# A nanobody against the PTS system lactose-specific EIIA component

The target is the bacterial PTS system lactose-specific EIIA component.

Target sequence: MDIEKISFSLISLAGDSFSKLIEALQAAKESDSELVEQLLKEADDLMIEAHKVQTEMLIQETRGEQANFSVLLVHAQDTLMNTILASTLIREMIEMHQEIKTLRKEEEK

Starting nanobody sequence: EVQLVESGGGLVQPGGSLRLSCAASGFTSGPYSSGWFRQAPGQEREFVALIDWSGIFIDYEDSAKGRFTISRDNAKNTVYLQMNSLKPEDTGVYFCAAAAYSKETGEPDIYWGQGTQVTVSS

All structures and effects on binding described here come from computation, and none has been measured in an experiment.

## CDR1 and CDR2 along the target helix

In the first trial, S33L+I56V+G106H (numbered sequentially along the chain) is predicted to weaken binding greatly. In the parent, meaning the best design so far, Ser33 of CDR1 hydrogen-bonds to target Asp16, Ile56 of CDR2 rests against target Ser19, Ile22 and Glu23, and Gly106 of CDR3 grazes target Glu49. Leucine cannot make that hydrogen bond, and valine offers less surface than isoleucine. The variant has no reliable modelled position on the target, so these are only possible causes.

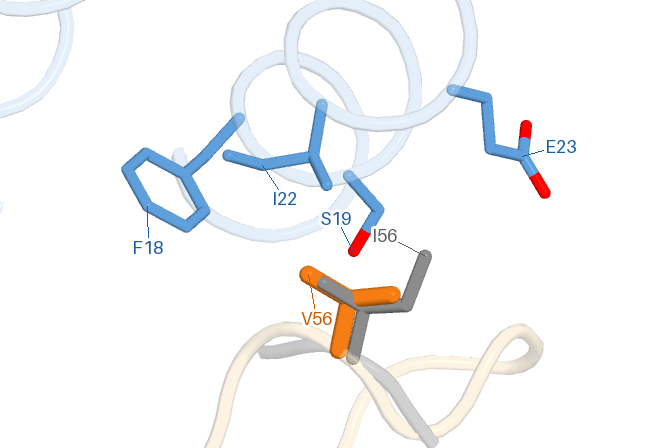
I56V is overlaid on the parent's pose near target Phe18, Ser19, Ile22 and Glu23, with the old side chain gray, the new one orange and the target's residues blue. Throughout, dashed lines are the polar contacts of just the one model drawn; the description keeps to bonds found in a majority of the models.

According to the prediction, S33L+G35R+Y101L makes the binder far worse at holding the target, and no convincing complex emerges. Besides removing the Ser33 hydroxyl, it puts a long, charged side chain at binder position 35, close to target Phe8. It also shortens binder Tyr101, which lies against target Leu13 and Glu49 in the parent.

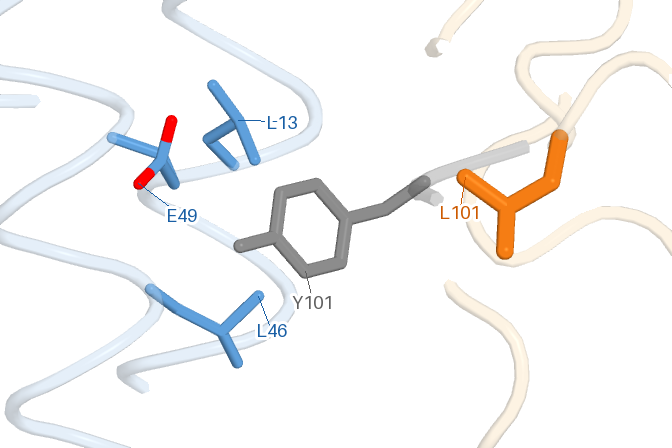
Y101L is overlaid on the parent's pose beside target Leu13, Leu46 and Glu49.

Predicted affinity after G35I+D52T stands far below that of the parent, with the binding arrangement unresolved. Binder Asp52 sits near the like charge of target Asp16, so a neutral replacement might seem helpful. However, it also hydrogen-bonds to target Ser19, a link that threonine may not reproduce. Isoleucine in place of Gly35 could also crowd target Phe8.

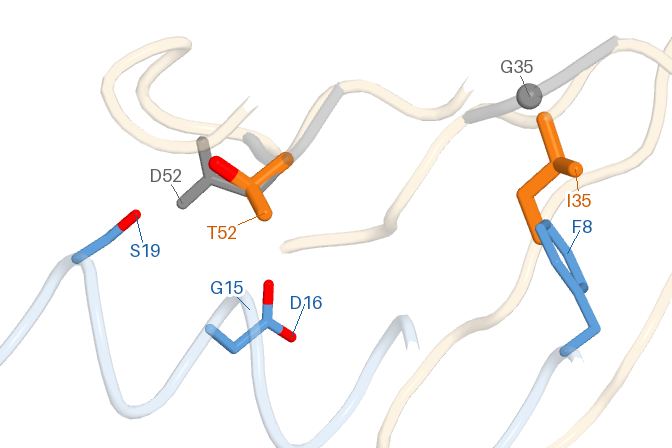
G35I+D52T is placed on the parent's pose near target Phe8, Gly15, Asp16 and Ser19.

Computed affinity for the target after D52T+G106A is sharply reduced, again without a dependable structure. Here the only companion to D52T is a methyl group added at the fringe of the interface, near target Glu49. Suspicion therefore falls on the loss of Asp52, although replacing a loop glycine can itself alter the backbone.

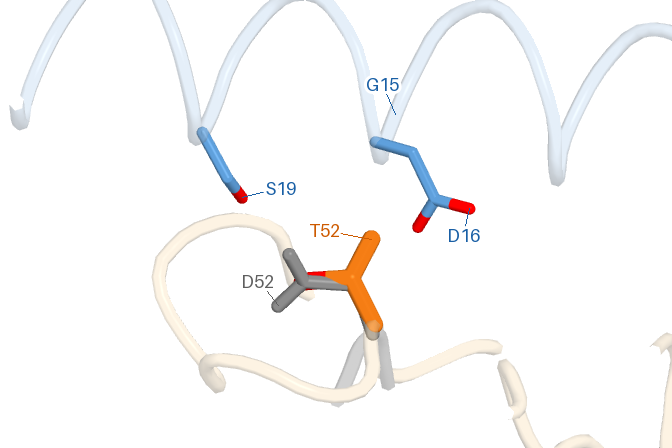
D52T is shown in the parent's pose with target Gly15, Asp16 and Ser19.

## Around target Phe8 and Ser12

Where W53K+I110V is made, this binder's modelled affinity climbs, and the variant becomes the parent. Binder Trp53 only brushes target Asp16, and the lysine replacing it makes no lasting contact, though its positive charge may ease the repulsion between binder Asp52 and target Asp16. Val110 keeps the isoleucine's contacts with target Lys5 and Phe8.

The visible gains lie elsewhere. Binder Tyr32 now settles against target Ser12 and Leu13, and binder Ser33 against target Ser12, while binder Tyr101 loses its packing with target Glu49. This suggests a closer seating of CDR1, which cannot be credited to either change alone.

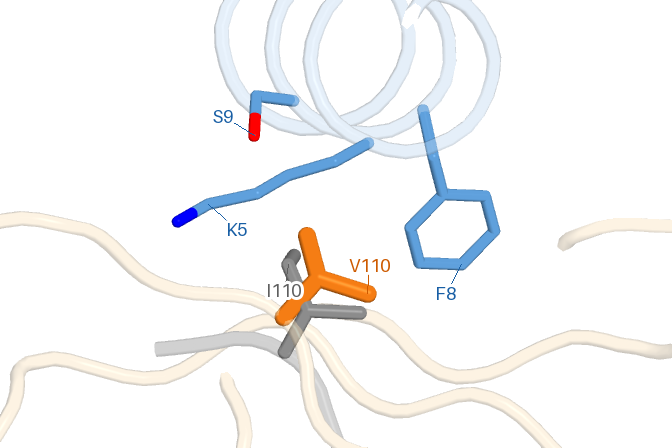
I110V is shown with target Lys5, Phe8 and Ser9.

L50Y+D52Y+I56L is expected to weaken binding severely, and the variant cannot be placed with confidence. In the parent, Leu50 fits against target Phe8, Ile11 and Ser12, with Asp52 and Ile56 meeting the next turns of the helix. Two tyrosine rings may be too bulky for this stretch, and the aspartate that bonds to target Ser19 is gone.

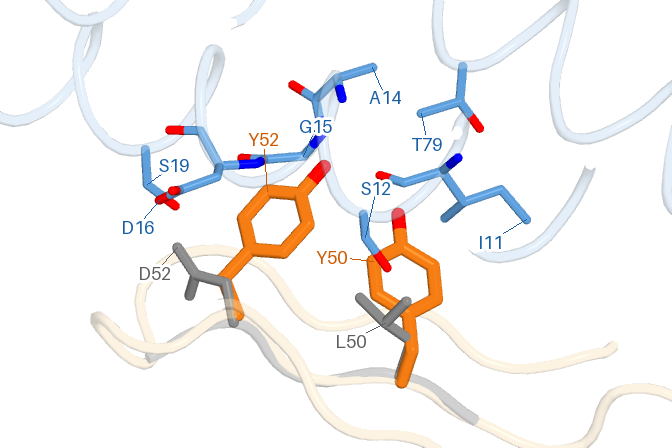
L50Y+D52Y is overlaid on the parent's pose near target Ile11, Ser12, Gly15, Asp16, Ser19 and Thr79.

By the prediction, D52Y+A97Y+A99M leaves the binder much less able to hold the target, with no settled way of binding. The parent's Ala97 and Ala99 both touch target Phe8. Their small size probably leaves a hollow for the ring, which tyrosine and methionine could block despite being chemically suited to an aromatic partner. The repeated D52Y prevents a firm assignment.

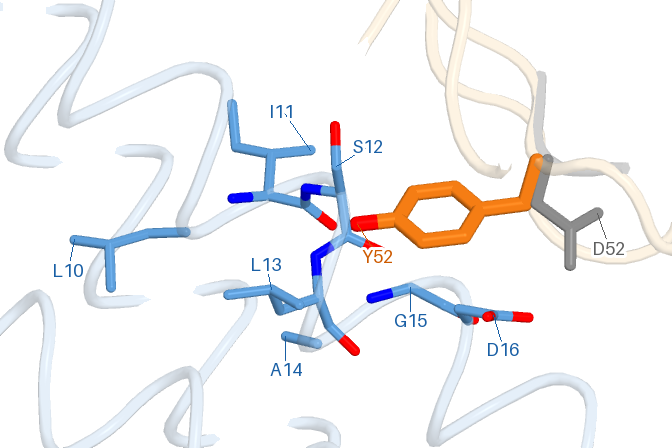
D52Y is placed on the parent's pose along the target stretch from Leu10 to Asp16.

Modelled affinity after S33G+S34V lies far below the parent's, and the geometry of the complex is uncertain. Glycine removes the side chain that meets target Ser12 and may loosen CDR1. Binder Ser34 has only a glancing contact with target Phe8, so a branched valine there might act more through the shape of the loop.

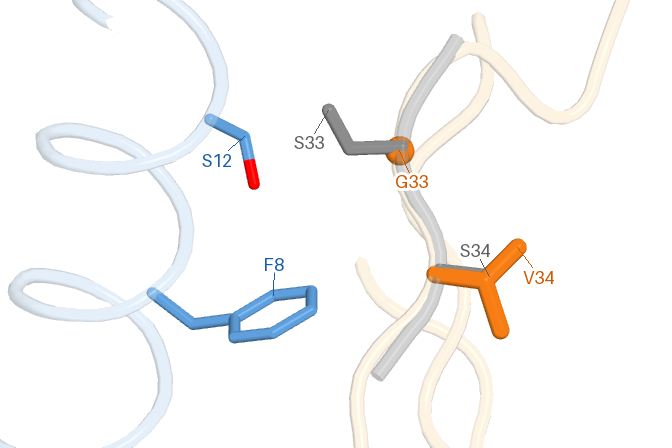
S33G+S34V is shown in the parent's pose beside target Phe8 and Ser12.

Predicted affinity after L50T+A97M+Y101M is heavily reduced, with no trustworthy complex to inspect. Threonine is shorter and more polar than the leucine covering target Phe8 and Ile11, while methionine again enlarges binder position 97. Either could spoil the fit around the ring. Tyr101 only skims target Leu13, Leu46 and Glu49 in this parent, so its contacts offer little explanation.

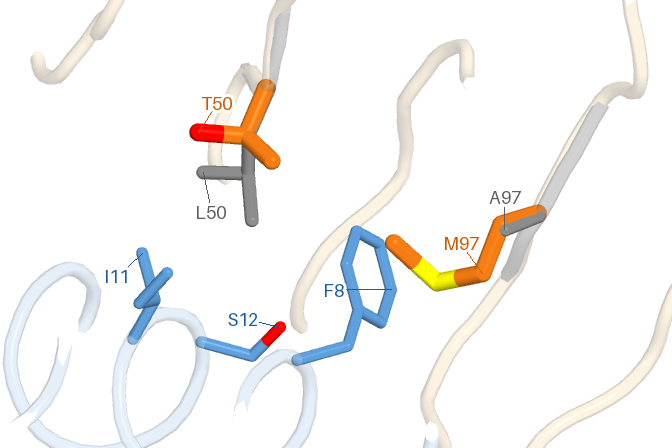
L50T+A97M is overlaid on the parent's pose near target Phe8, Ile11 and Ser12.

## The contacts at target Ser19 and Lys5

Where D52T+D109S is made, computed affinity falls steeply and the binder finds no clear placement. Both changes remove a carboxylate with a specific partner: binder Asp52 hydrogen-bonds to target Ser19, and binder Asp109 forms a salt bridge with target Lys5. Any relief of the repulsion from target Asp16 appears too small to compensate.

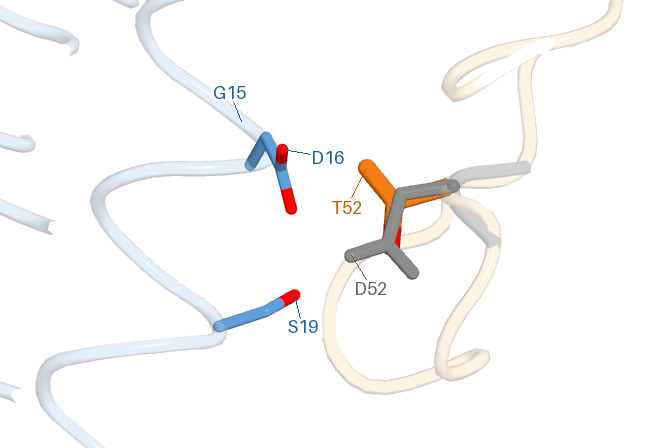
D52T is placed on the parent's pose next to target Gly15, Asp16 and Ser19.

F57L+Y101W greatly weakens predicted binding and yields no credible bound structure. The parent's Phe57 lies over target Gly15, Phe18 and Thr79, and its backbone hydrogen-bonds to target Ser19. A glycine leaves a shallow recess in a helix surface, which a flat ring probably covers better than leucine does. The larger tryptophan at binder position 101 may add a separate cost.

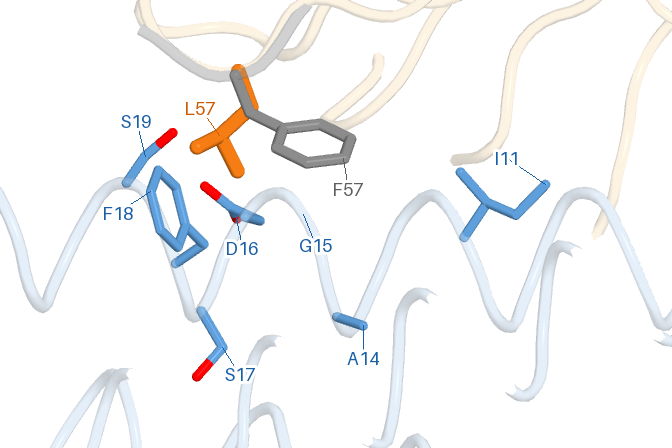
F57L is overlaid on the parent's pose near target Ile11, Ala14, Gly15, Phe18 and Ser19.

## CDR3 and the surface from Lys5 to Glu49

According to the prediction, A98S+P108L+V110M makes the binder better at holding the target, and all three changes are carried forward. Binder Pro108 merely grazes target Glu49, whereas Leu108 lies against target Ser9 and Leu13, adding nonpolar contact along the helix. Met110 keeps the contacts with target Lys5 and Phe8, and Ser98 is as marginal to Phe8 as the alanine it replaces.

Binder Tyr101 also regains its packing with target Glu49 and hydrogen-bonds to it, and binder Glu107 is no longer close to that like charge. In exchange, packing is lost between binder Arg45 and target Glu4, and between binder Leu50 and target Ser12. Leu108 is a plausible source of the gain, but no variant isolates it.

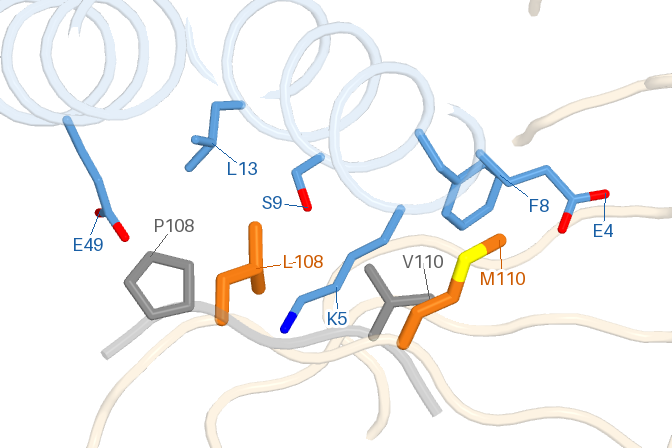
P108L+V110M is shown with target Glu4, Lys5, Phe8, Ser9, Leu13 and Glu49.

Computed affinity after Y32I+A97V+M110F stands about level with that of the parent, which is retained. Binder Tyr32 touches target Ser12, Leu13, Asp16 and Leu46 and hydrogen-bonds to Asp16, while isoleucine keeps only Ser12. Val97 still meets target Phe8, and Phe110 both Lys5 and Phe8. Binder Ser33 gains a hydrogen bond to target Ser12, and binder Phe57 reaches target Ile11. Gains and losses may cancel, and the site evidently can accommodate valine at 97 and a ring at 110 in this combination.

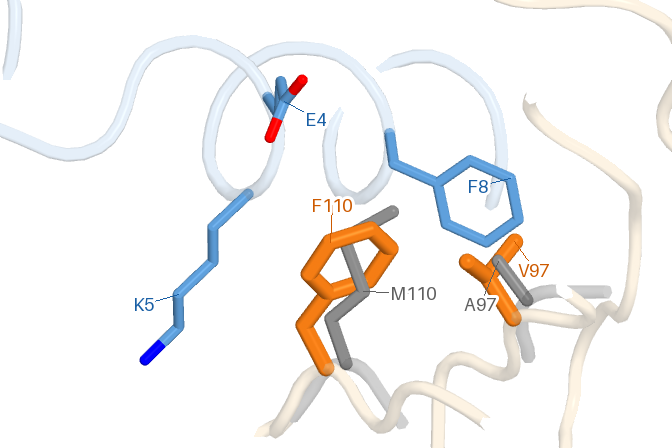
A97V+M110F is shown beside target Glu4, Lys5 and Phe8.

Modelled affinity for the target after A99Q+Y101I is greatly reduced. Gln99 still touches target Phe8, but brings a polar amide into a largely nonpolar neighborhood. Ile101 has no stable contact, forfeiting the tyrosine's packing and hydrogen bond with target Glu49. The unchanged binder Leu108 also loses target Ser9 and Leu13, which suggests that the disturbance spreads through CDR3.

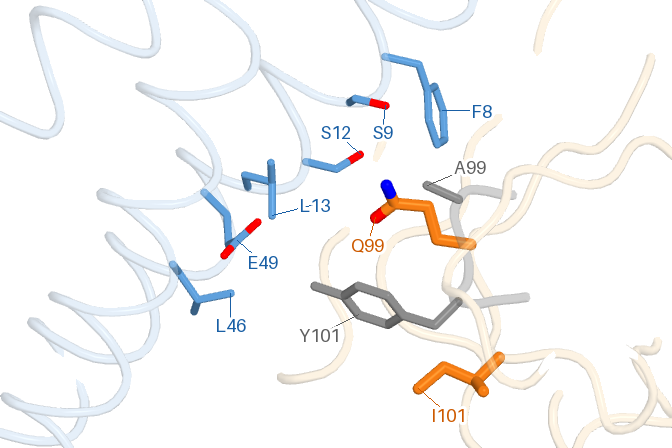
A99Q+Y101I is shown with target Phe8, Ser9, Ser12, Leu13, Leu46 and Glu49.

## The three loops across the helix face

With D52S+F57Y+S98A, this binder's expected affinity drops a long way, and its position on the target becomes indefinite. Serine may be too short to keep Asp52's bond to target Ser19, and tyrosine adds a hydroxyl to a ring already fitted against target Gly15, Phe18 and Thr79. S98A restores the alanine of earlier parents, making it the least likely cause.

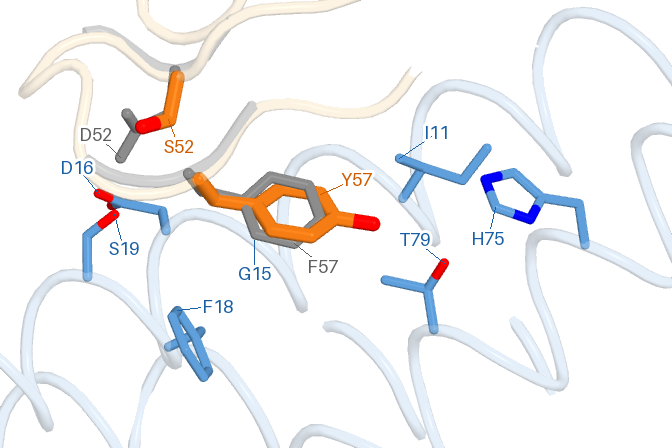
D52S+F57Y is overlaid on the parent's pose near target Gly15, Asp16, Phe18, Ser19, His75 and Thr79.

G35I+I56V is computed to weaken binding drastically, leaving no well-defined complex. Each change has already appeared in a variant that fared poorly. One adds bulk beside target Phe8 and the other trims the side chain against target Ser19, Ile22 and Glu23, but their shares cannot be separated.

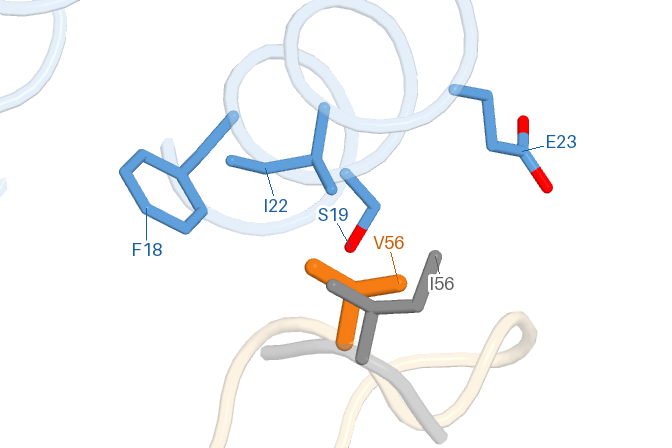
I56V is placed on the parent's pose beside target Phe18, Ser19, Ile22 and Glu23.

In the prediction, S33Q+L108V+M110E makes the binder far worse at holding the target, with no reliable bound arrangement. Glutamine may crowd target Ser12, and valine may fall short of target Ser9 and Leu13. Glutamate could in principle pair with target Lys5, but it would also put a negative charge beside target Phe8 and near target Glu4.

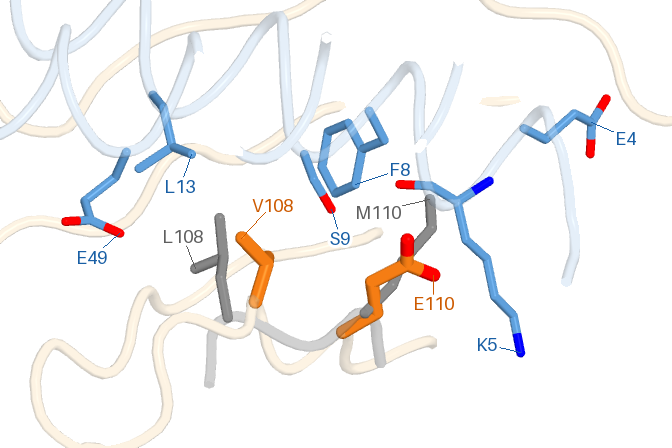
L108V+M110E is overlaid on the parent's pose near target Glu4, Lys5, Phe8, Ser9, Leu13 and Glu49.

## The interface as a whole

The best design carries W53K+A98S+P108L+I110M relative to the start. It is predicted to bind far better than the starting nanobody, with moderate confidence in the modelled interface.

Final sequence: EVQLVESGGGLVQPGGSLRLSCAASGFTSGPYSSGWFRQAPGQEREFVALIDKSGIFIDYEDSAKGRFTISRDNAKNTVYLQMNSLKPEDTGVYFCASAAYSKETGELDMYWGQGTQVTVSS

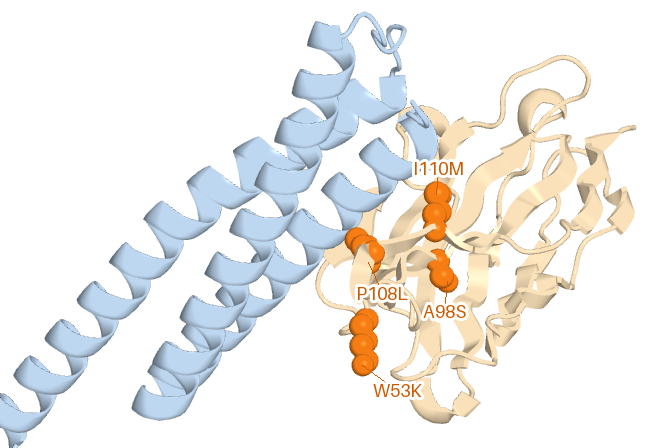
The whole final complex is shown with the target pale blue, the binder pale orange and the side chains that differ from the start as orange spheres.

The predictions favor a binder that surrounds target Phe8 with nonpolar side chains while leaving room for its ring. Phe37, Leu50 and a hydrophobic residue at 110 supply the surface, and Gly35, Ala97 and Ala99 stay small, with valine tolerated at 97 in one combination. Farther along the helix, the favored design has Tyr32 bonded to target Asp16, Ser33 against target Ser12, Asp52 bonded to target Ser19, Phe57 over target Gly15 and Ile56 against target Ile22. In CDR3, Leu108 covers target Ser9 and Leu13, Tyr101 bonds to target Glu49, and Asp109 pairs with target Lys5.

Other contacts come from binder residues that, like Phe37, are never varied: Arg45 and Trp112 at target Glu4, Phe47 at target Leu72, Ser54 at target Ser19 and Asp59 at target His75.

The predictions disfavor bulky residues at binder positions 35, 97 and 99, a negative charge at 110, and the replacements tried for Ser33, Leu50, Ile56, Phe57 and Tyr101. They also favor keeping Asp52 despite its acidic neighbor on the target. Because every trial combines changes, these preferences are inferences, firmest where a position gives the same result with different companions.